A binder to this site on the quinol monooxygenase YgiN has to reconcile two kinds of chemistry. The surface is largely helical and rich in alanine, which offers only shallow nonpolar contact, yet it also carries glutamate and arginine side chains that are costly to cover without polar partners. The binder considered here is a nanobody (VHH). Every structure and outcome described reflects how a prediction model sees the interface, and none comes from an experiment.

Target sequence: MIVIAGFYRFPVDQLEAVRPAMAKMIELSRAEPGCSHYAFSHDVVEPGLVRVSEAWQDEDALQAHATSAHMAEWRAASAAHGIHDRTITAYEVSGSRSL

Starting nanobody: QVQLQESGGGLVQAGGSLRLSCAASGRTSGIEAMGWFRQAPGKEREFVAAVVWNSGTTYNADSVKGRFTISRDNAKNTVSLQMNSLKPEDTAVYYCAAQVLLDNGFEEFDYWGQGTQVTVSS

Modelled complex:
């Protein structure tokens, strides 16, 4: 299983304008067969900081996501709204448990 | 591994038009989007327009909506920007940019042209 954690930044005045594109990206990503988790979240302390968390079955699922039509749409839409400071890390995990 | 070459910049009167063109060469098979950014003196680079390569979906900055039209020719790996009703505030260096799918698959616009000057006189 692969867990994605990280963040992007947006100008604060662009957050409402990009929200429909974020919602669509989340909806379509959650519908992918190998996706068990996909979310964007506003950071409660830093305005314009958007946290990203994802979980993918394997590398093939993540690669299918990376080459998807909705990912291509997201890259262009997010650039149009001033996305910057992209910091995304993939973690290969050996297991998980509820806390 | 992608080279971008802009053309079509120049000096034009307010209310006039210009057409910018950008040709991509090299490893172009991974192009996901192409677009235009601009930078006026003393300002940050700002988004102008982009097109998603396979779908043809376009995005325009609010400041140019209705005046600028982006188009693509997938066979020639070119993107064009038709700029109509030009204003002095459109004066900037215009950069062609491309998003290319790499091993990470999450890149922003990664490849940039040298830029072409557009000057709109009042």
């Amino acid at each position: 299983m692969i867990v994605i954690a990280g963040f992007y930044r947006f100008p604060v005045d662009q957050l409402e304008a990009v929200r429909p594109a974020m919602a669509k990206m989340i909806e379509l990503s959650r519908a992918e067969p190998g996706c068990s988790h996909y979310a964007f979240s506003h950071d409660v302390v830093e305005p314009g900081l958007v946290r990203v968390s994802e979980a993918w079955q394997d590398e093939d699922a993540l690669q299918a996501h990376a080459t998807s039509a909705h990912m291509a749409e997201w890259r262009a839409a997010s650039a149009a709204h001033g996305i910057h400071d992209r910091t995304i890390t993939a973690y290969e995990v050996s297991g998980s448990r509820s806390l | 591994q992608v080279q971008l070459q802009e053309s079509g910049g120049g000096l034009v009167q307010a209310g006039g038009s210009l057409r910018l063109s950008c040709a991509a060469s090299g490893r172009t098979s991974g192009i996901e989007a192409m677009g235009w950014f601009r930078q006026a003196p003393g300002k940050e680079r700002e988004f102008v327009a982009a097109v998603v390569w396979n779908s043809g979906t376009t995005y325009n900055a609010d400041s140019v909506k209705g005046r600028f039209t982006i188009s693509r020719d997938n066979a020639k790996n070119t993107v064009s920007l038709q700029m109509n009703s030009l204003k002095p505030e459109d004066t900037a260096v215009y950069y062609c940019a491309a998003q290319v799918l790499l091993d990470n698959g999450f890149e922003e616009f990664d490849y940039w042209g040298q830029g072409t000057q557009v000057t709109v006189s009042s």

Both chains are numbered sequentially, without an antibody numbering scheme. At the outset, the binder's CDR2 surrounds target Glu73 with hydrogen bonds from Ser55, Thr57 and Tyr59. Glu32 in CDR1 forms a salt bridge with target Arg75, CDR3 reaches target Thr67, Met71, Arg75, Ala79 and Arg86, and framework Phe47 lies against target Ala79 and Ala80. All replacements are in the binder. Each design is built on and compared with the best so far, called the template.

## Design 1: V52G/G105A

V52G/G105A is predicted to diminish binding. In the template, Val52 rests on target Ala72 and Glu73, and the backbone of Gly105 hydrogen-bonds to target Arg75. The variant cannot be placed reliably on the target. Removing the valine side chain plausibly costs nonpolar contact, although either replacement could be responsible.

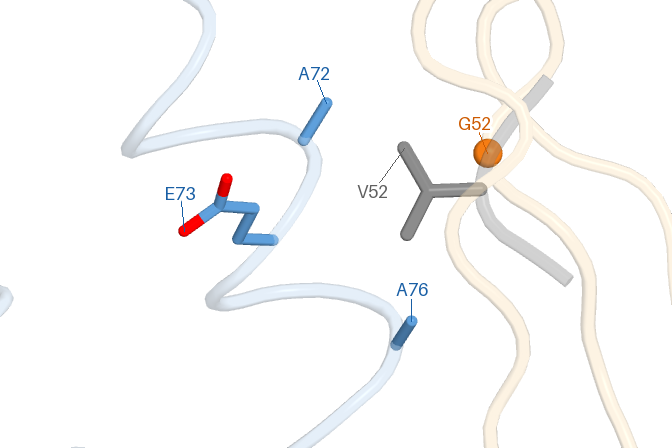
V52G beside target Ala72, Glu73 and Ala76, with the old side chain in gray, the new residue in orange and target residues in blue. In every panel, a dashed line is a polar contact in that particular model; the description keeps to bonds found in a majority of the models.

## Design 2: L101V/E107D

The calculation disfavors L101V/E107D. Binder Leu101 originally lies against target Thr67, whereas Glu107 only grazes target Arg75 and Arg86. Both replacements preserve chemical character while shortening the side chain, so lost reach is a possible cause, but no dependable binding geometry emerges to confirm it.

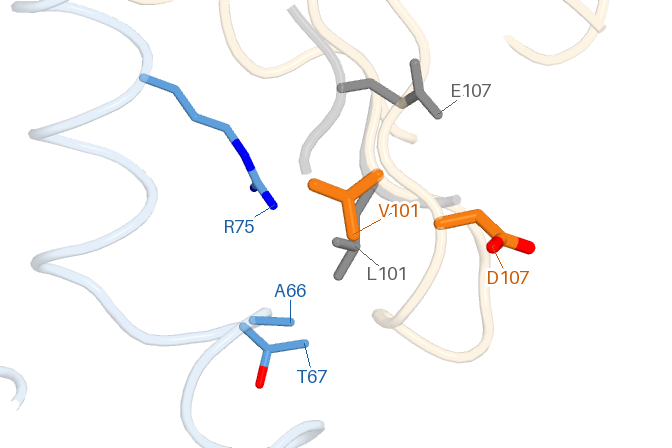
L101V/E107D with target Ala66, Thr67 and Arg75.

## Design 3: F106E/E107Q/E108D

Predicted affinity is lower with F106E/E107Q/E108D. The template's Phe106 contacts target Met71 and Arg86 and makes a backbone hydrogen bond to the latter, while its Glu107 and Glu108 are peripheral. The variant's position is uncertain, so the effects of losing the ring and rearranging the acidic groups cannot be separated.

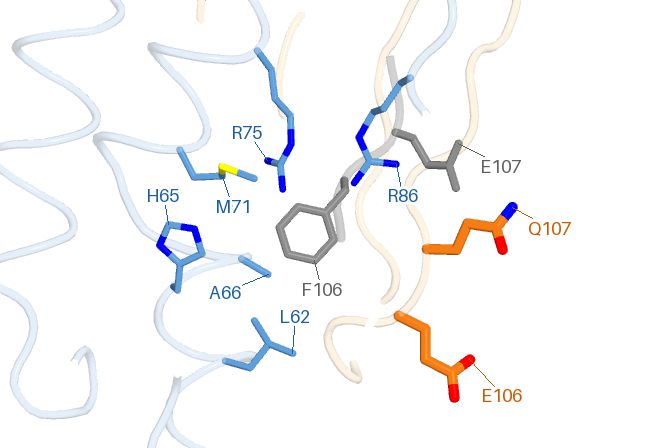
F106E/E107Q laid onto the template's pose, near target Met71, Arg75 and Arg86.

## Design 4: G105E/F106L

With G105E/F106L, predicted binding is essentially unchanged, and the template stays. The binder gives up the backbone hydrogen bonds from these positions to target Arg75 and Arg86. Its Leu106 now meets target Leu62, and its Glu105 touches target Ala66 while approaching the like charge of target Glu59. The new packing may roughly offset these costs.

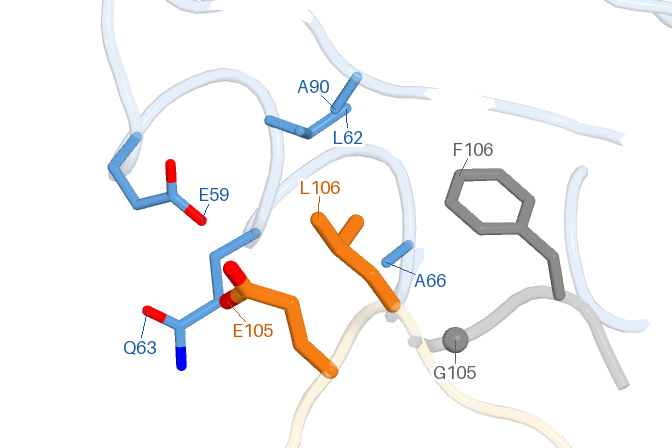
G105E/F106L near target Glu59, Leu62 and Ala66, with the template laid onto the new pose.

## Design 5: V52D/S55R/Q99E

V52D/S55R/Q99E is expected to be a weaker binder. Charges replace three neutral binder residues: Val52 against target Ala72 and Glu73, Ser55 hydrogen-bonded to that glutamate, and Gln99 against target Arg75. An aspartate so near target Glu73 could be repelled, though the modelled complex is too uncertain to show this.

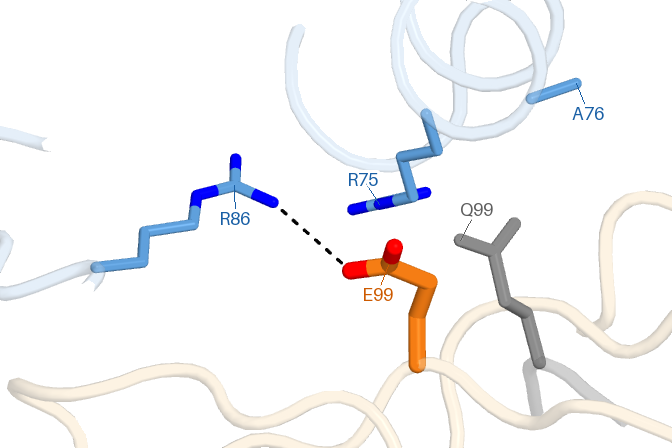
Q99E with target Arg75, Ala76 and Arg86.

## Design 6: S55N/L101I/F106Y

Predicted binding is reduced by S55N/L101I/F106Y. In the template, these positions respectively hydrogen-bond to target Glu73, touch target Thr67, and lie on target Met71 and Arg86. All three replacements are conservative, yet the variant finds no well-defined placement, which leaves the cause unexplained.

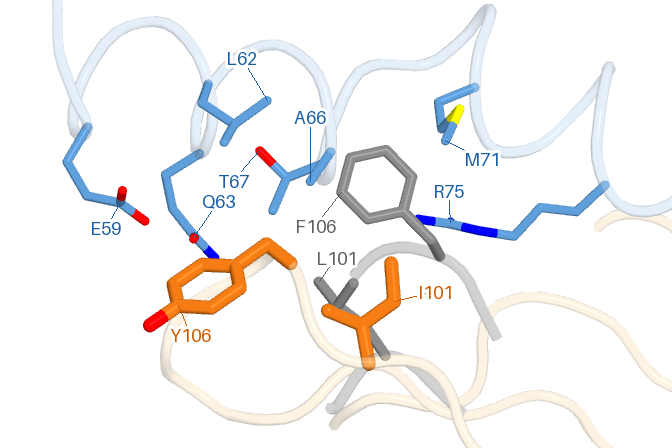
L101I/F106Y laid onto the template's pose, near target Leu62, Thr67 and Met71.

## Design 7: T57N/F106D

T57N/F106D is favored by the calculation and becomes the template. Binder Asn57 keeps both the hydrogen bond and the packing that threonine made with target Glu73. Binder Asp106 loses the phenylalanine's contacts and only brushes target Arg86, while binder Phe109 leaves target Ala79. These contacts do not explain the gain. A negative charge near the target's arginines may help, but neither replacement is tested alone.

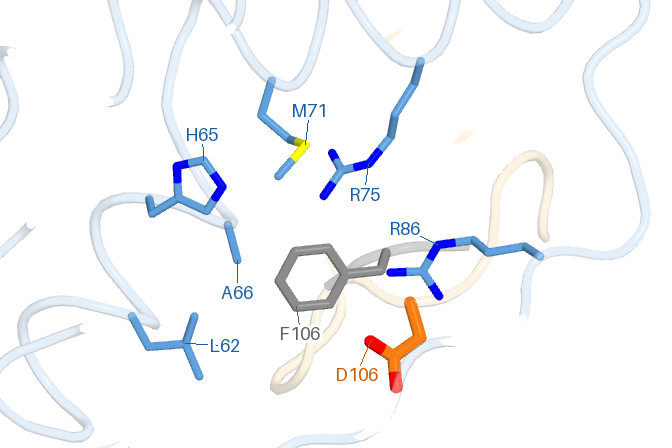
F106D with target Met71, Arg75 and Arg86.

## Design 8: L101V/G105F/E107D

L101V/G105F/E107D leaves predicted affinity about the same and is not retained. Binder Val101 keeps the contact with target Thr67, and Phe105 trades the glycine's backbone bond to target Arg75 for packing on target Ala66. Where binder Glu107 had no stable partner, Asp107 forms salt bridges with target Arg75 and Arg86. Such pairs may do little more than repay the cost of shedding water.

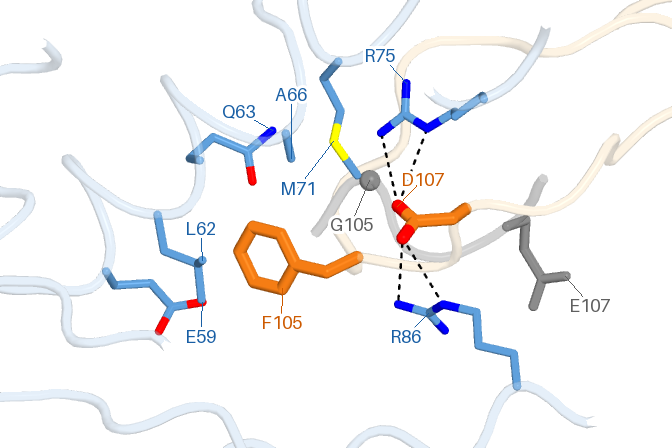
G105F/E107D near target Ala66, Arg75 and Arg86, with the template laid onto the new pose.

## Design 9: N104F

N104F is predicted to boost binding and is carried forward. Binder Asn104 has no lasting contact, whereas the phenylalanine lies against target Arg75, probably because an aromatic face suits arginine's flat, cationic head and aliphatic stem. Binder Gln99 also gains a hydrogen bond to that arginine's backbone, and Phe109 returns to target Ala79, although Val52 leaves target Ala72. Here the gain can be assigned to a single replacement.

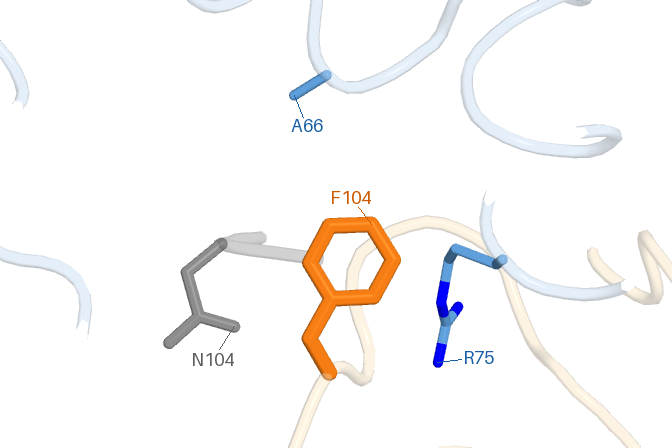
N104F beside target Ala66 and Arg75, with the template laid onto the new pose.

## Design 10: E107G

Predicted affinity is far lower with E107G. Binder Glu107 has no persistent target contact, and the glycine scarcely reaches target Arg75 and Arg86. Elsewhere, binder Phe104 and Gln99 lose their packing and hydrogen bond, respectively, to target Arg75, and Leu102 leaves target Thr67, while Val52 regains target Ala72. The effect seems indirect, perhaps through altered flexibility or charge in this version of CDR3.

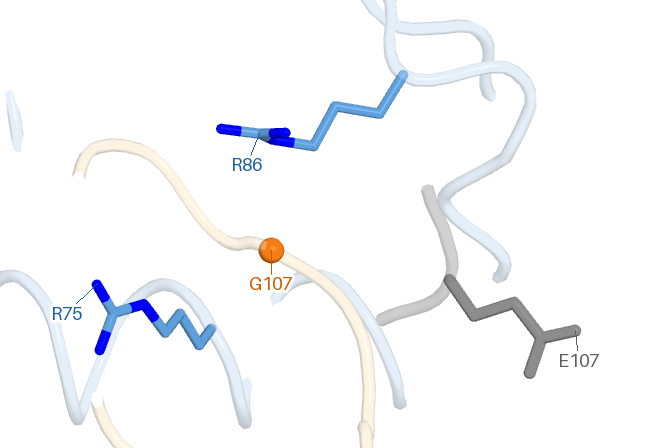
E107G near target Arg75 and Arg86, with the template laid onto the new pose.

## Design 11: E32Y/Y59R/L102D

E32Y/Y59R/L102D is disfavored by the calculation. The nanobody docks differently, and its position 32 moves from target Ala72 to Arg75 and Arg86. Binder Arg59 abandons the tyrosine's hydrogen bond to target Glu73 and its cover of Ala76 and Ala77, instead bonding to target Gln14 and resting on Ala80 and His81. Binder Asp102 loses the leucine's contact with target Thr67. The new contacts apparently do not compensate for the old.

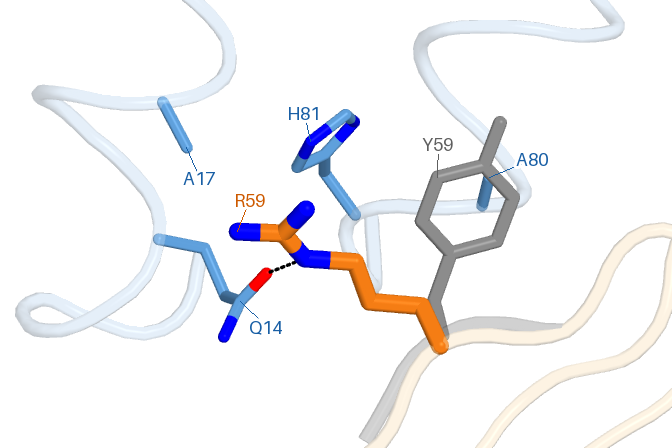
Y59R near target Gln14, Ala80 and His81, with the template laid onto the new pose.

## Design 12: A33I/Q99G/E107G

Predicted binding is improved by A33I/Q99G/E107G, which becomes the template. Binder Ile33 reaches target Arg75, which the alanine did not, while Gly99 surrenders nearly all of the glutamine's contact with it. The same arginine gains a backbone hydrogen bond from binder Val100 and packing from binder Glu108, and Val52 recovers target Ala72.

Removing the glutamine may leave room for the isoleucine and let the loop close around the arginine. E107G, strongly disfavored alone, is accommodated in this combination, which suggests that its effect depends on its neighbors.

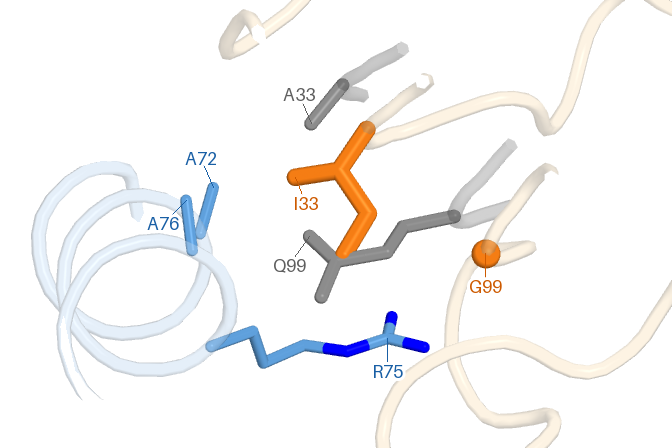
A33I/Q99G with target Ala72, Arg75 and Ala76.

## Design 13: S55F/L101K/L102F

S55F/L101K/L102F is expected to be a much weaker binder. A phenylalanine side chain cannot reproduce the hydrogen bond from binder Ser55 to target Glu73, and the two leucines against target Thr67 give way to a charge and a bulky ring. No credible arrangement is obtained, possibly because two parts of the interface are disturbed together.

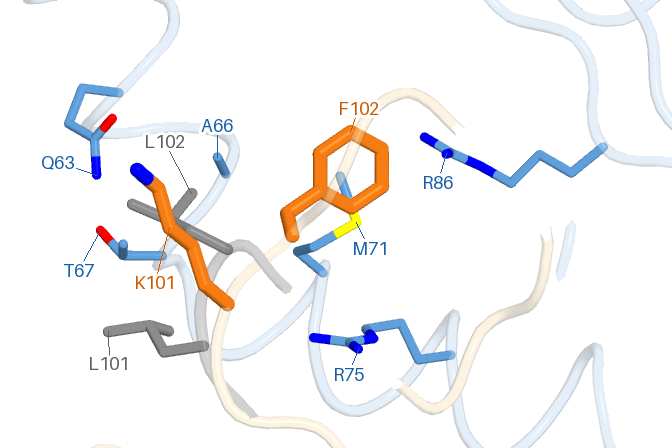
L101K/L102F with target Gln63, Ala66 and Thr67.

## Design 14: E32G

E32G makes no appreciable difference to predicted binding, so the template is kept. Its Glu32 contacts target Ala72 and forms a salt bridge with target Arg75, whereas glycine merely skims Ala72. Binder Ile33 picks up that alanine, and Leu102 reaches target Gln63. The salt bridge thus appears dispensable here, perhaps because this packing compensates.

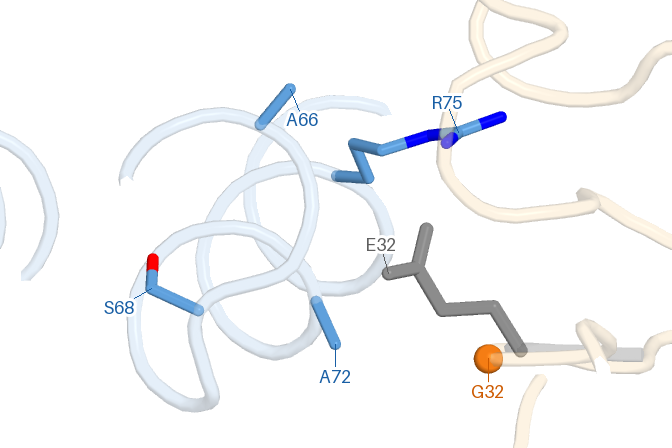
E32G with target Ala66, Ala72 and Arg75.

## Design 15: N57Y/F104V/D110T

The calculation strongly disfavors N57Y/F104V/D110T. Binder Tyr57 lies on target Glu73 and Ala76 without the asparagine's hydrogen bond, and Thr110 loses the aspartate's salt bridge to target Arg75. Binder Phe104, only marginally in contact with target Arg86 in this template, becomes a valine with no stable partner. The nanobody shifts, gaining some packing but pulling its Ile33 off target Arg75 and its Phe47 off target Ala79. Depriving both target Glu73 and Arg75 of polar partners is a plausible cause.

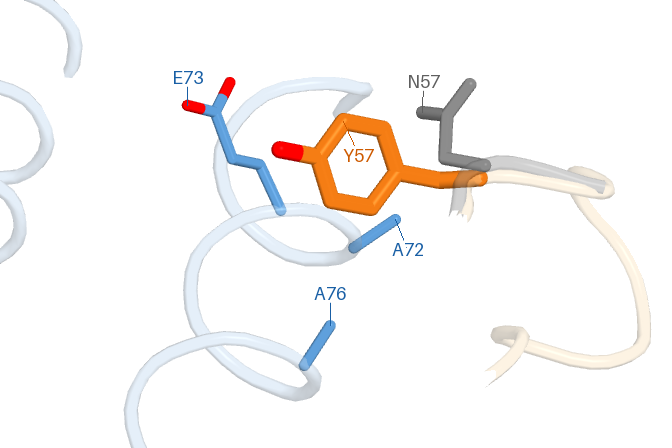
N57Y beside target Ala72, Glu73 and Ala76, with the template laid onto the new pose.

## Design 16: G30S/E32Q/L101T

Predicted affinity is higher with G30S/E32Q/L101T, and all three replacements are carried forward. Binder Gln32 stays on target Ala72, exchanges the salt bridge to target Arg75 for a hydrogen bond, and adds another to the backbone of target Ala66. Unlike a carboxylate, an amide can both donate and accept, which may suit this spot. Binder Thr101 retains target Thr67, Leu102 gains target Gln63, and Ser30, like the glycine before it, has no regular contact. The individual contributions remain unresolved.

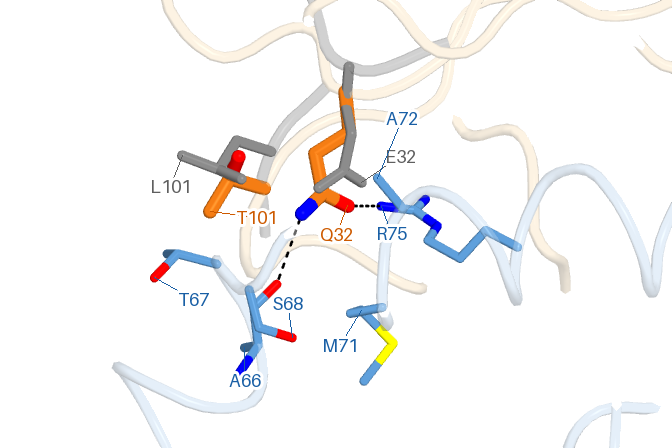
E32Q/L101T with target Ala66, Thr67, Ala72 and Arg75.

## Design 17: N57Q/G105L

N57Q/G105L is predicted to diminish binding. Binder Gln57 still touches target Glu73 but no longer hydrogen-bonds to it, suggesting that the extra methylene misplaces the amide. Binder Leu105 loses the glycine's faint contact with target Arg86 and could also constrain the loop. Added packing of binder Tyr59 on target Ala80 is apparently insufficient.

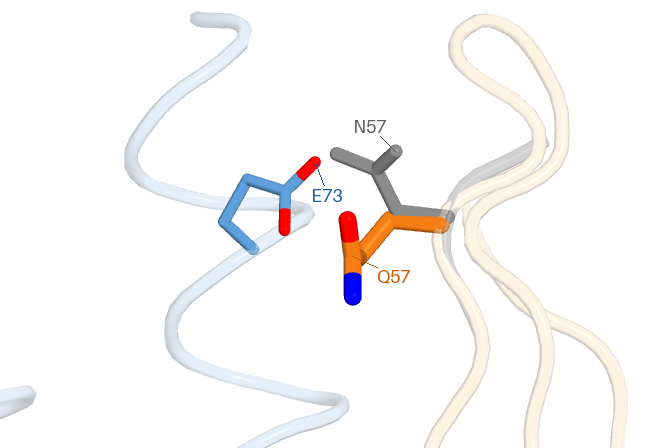
N57Q beside target Glu73.

## Design 18: Q32W/I33D/G99F

Predicted binding is sharply reduced by Q32W/I33D/G99F. Binder Trp32 touches target Thr67 but lacks the glutamine's hydrogen bonds. Binder Asp33 keeps the isoleucine's packing partners and adds a salt bridge to target Arg75, against which Phe99 now also lies. The nanobody shifts, however, losing its Val100 backbone bond to that arginine and the packing of its Leu102 and Phe104 on target Gln63 and Ala66, although its Glu108 gains packing on target Arg86. Crowding by the two rings may outweigh the new charge pair.

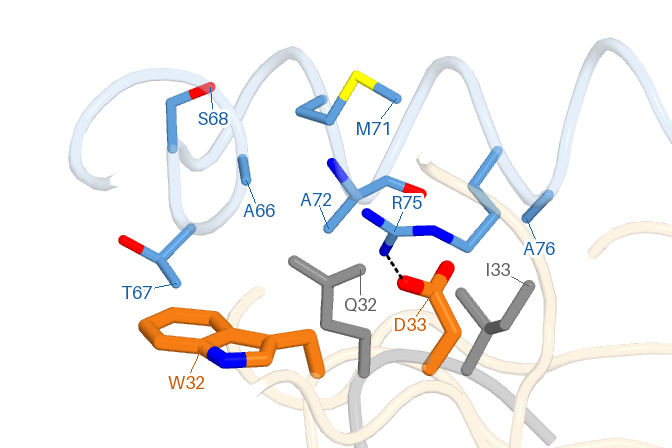
Q32W/I33D with target Thr67, Ala72 and Arg75.

## The resulting interface

Design 16 is the best overall. It carries G30S/E32Q/A33I/T57N/Q99G/L101T/N104F/F106D/E107G, has a confidently modelled interface, and is expected to be a much stronger binder than the starting nanobody.

Final sequence: QVQLQESGGGLVQAGGSLRLSCAASGRTSSIQIMGWFRQAPGKEREFVAAVVWNSGNTYNADSVKGRFTISRDNAKNTVSLQMNSLKPEDTAVYYCAAGVTLDFGDGEFDYWGQGTQVTVSS

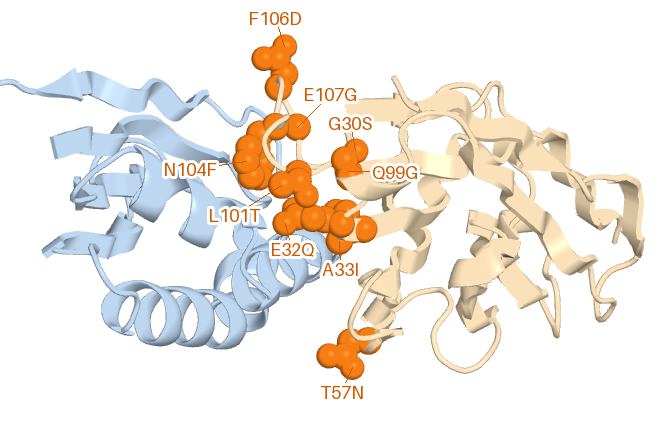
The whole final complex, with the target in pale blue, the binder in pale orange and side chains that differ from the start as orange spheres.

The predictions favor a binder that encloses target Arg75 with both nonpolar and polar groups. Binder Ile33 and aromatic Phe104 supply packing, Gln32 and the Val100 backbone supply hydrogen bonds, and acidic Glu108 and Asp110 supply salt bridges, with Glu108 also pairing with target Arg86. Glycine at binder position 99 appears to leave room for this arrangement.

At target Glu73, they favor neutral hydrogen-bond donors of suitable length, namely binder Ser55, Asn57 and Tyr59, beside a nonpolar Val52. The binder's aromatic Phe47, Tyr59 and Phe109 cover the alanine-rich helix, while its Thr101 and Leu102 meet target Thr67 and Gln63.

The features to avoid are inferred mostly from combined replacements: glycine or an acid at binder position 52, larger side chains at 55, residues at 57 or 59 that forfeit the bond to target Glu73, charges at 101 or 102, and bulky rings at 32 and 99. Overall, the predictions favor close fit and well-placed hydrogen bonds around target Glu73 and Arg75 more consistently than they favor additional salt bridges.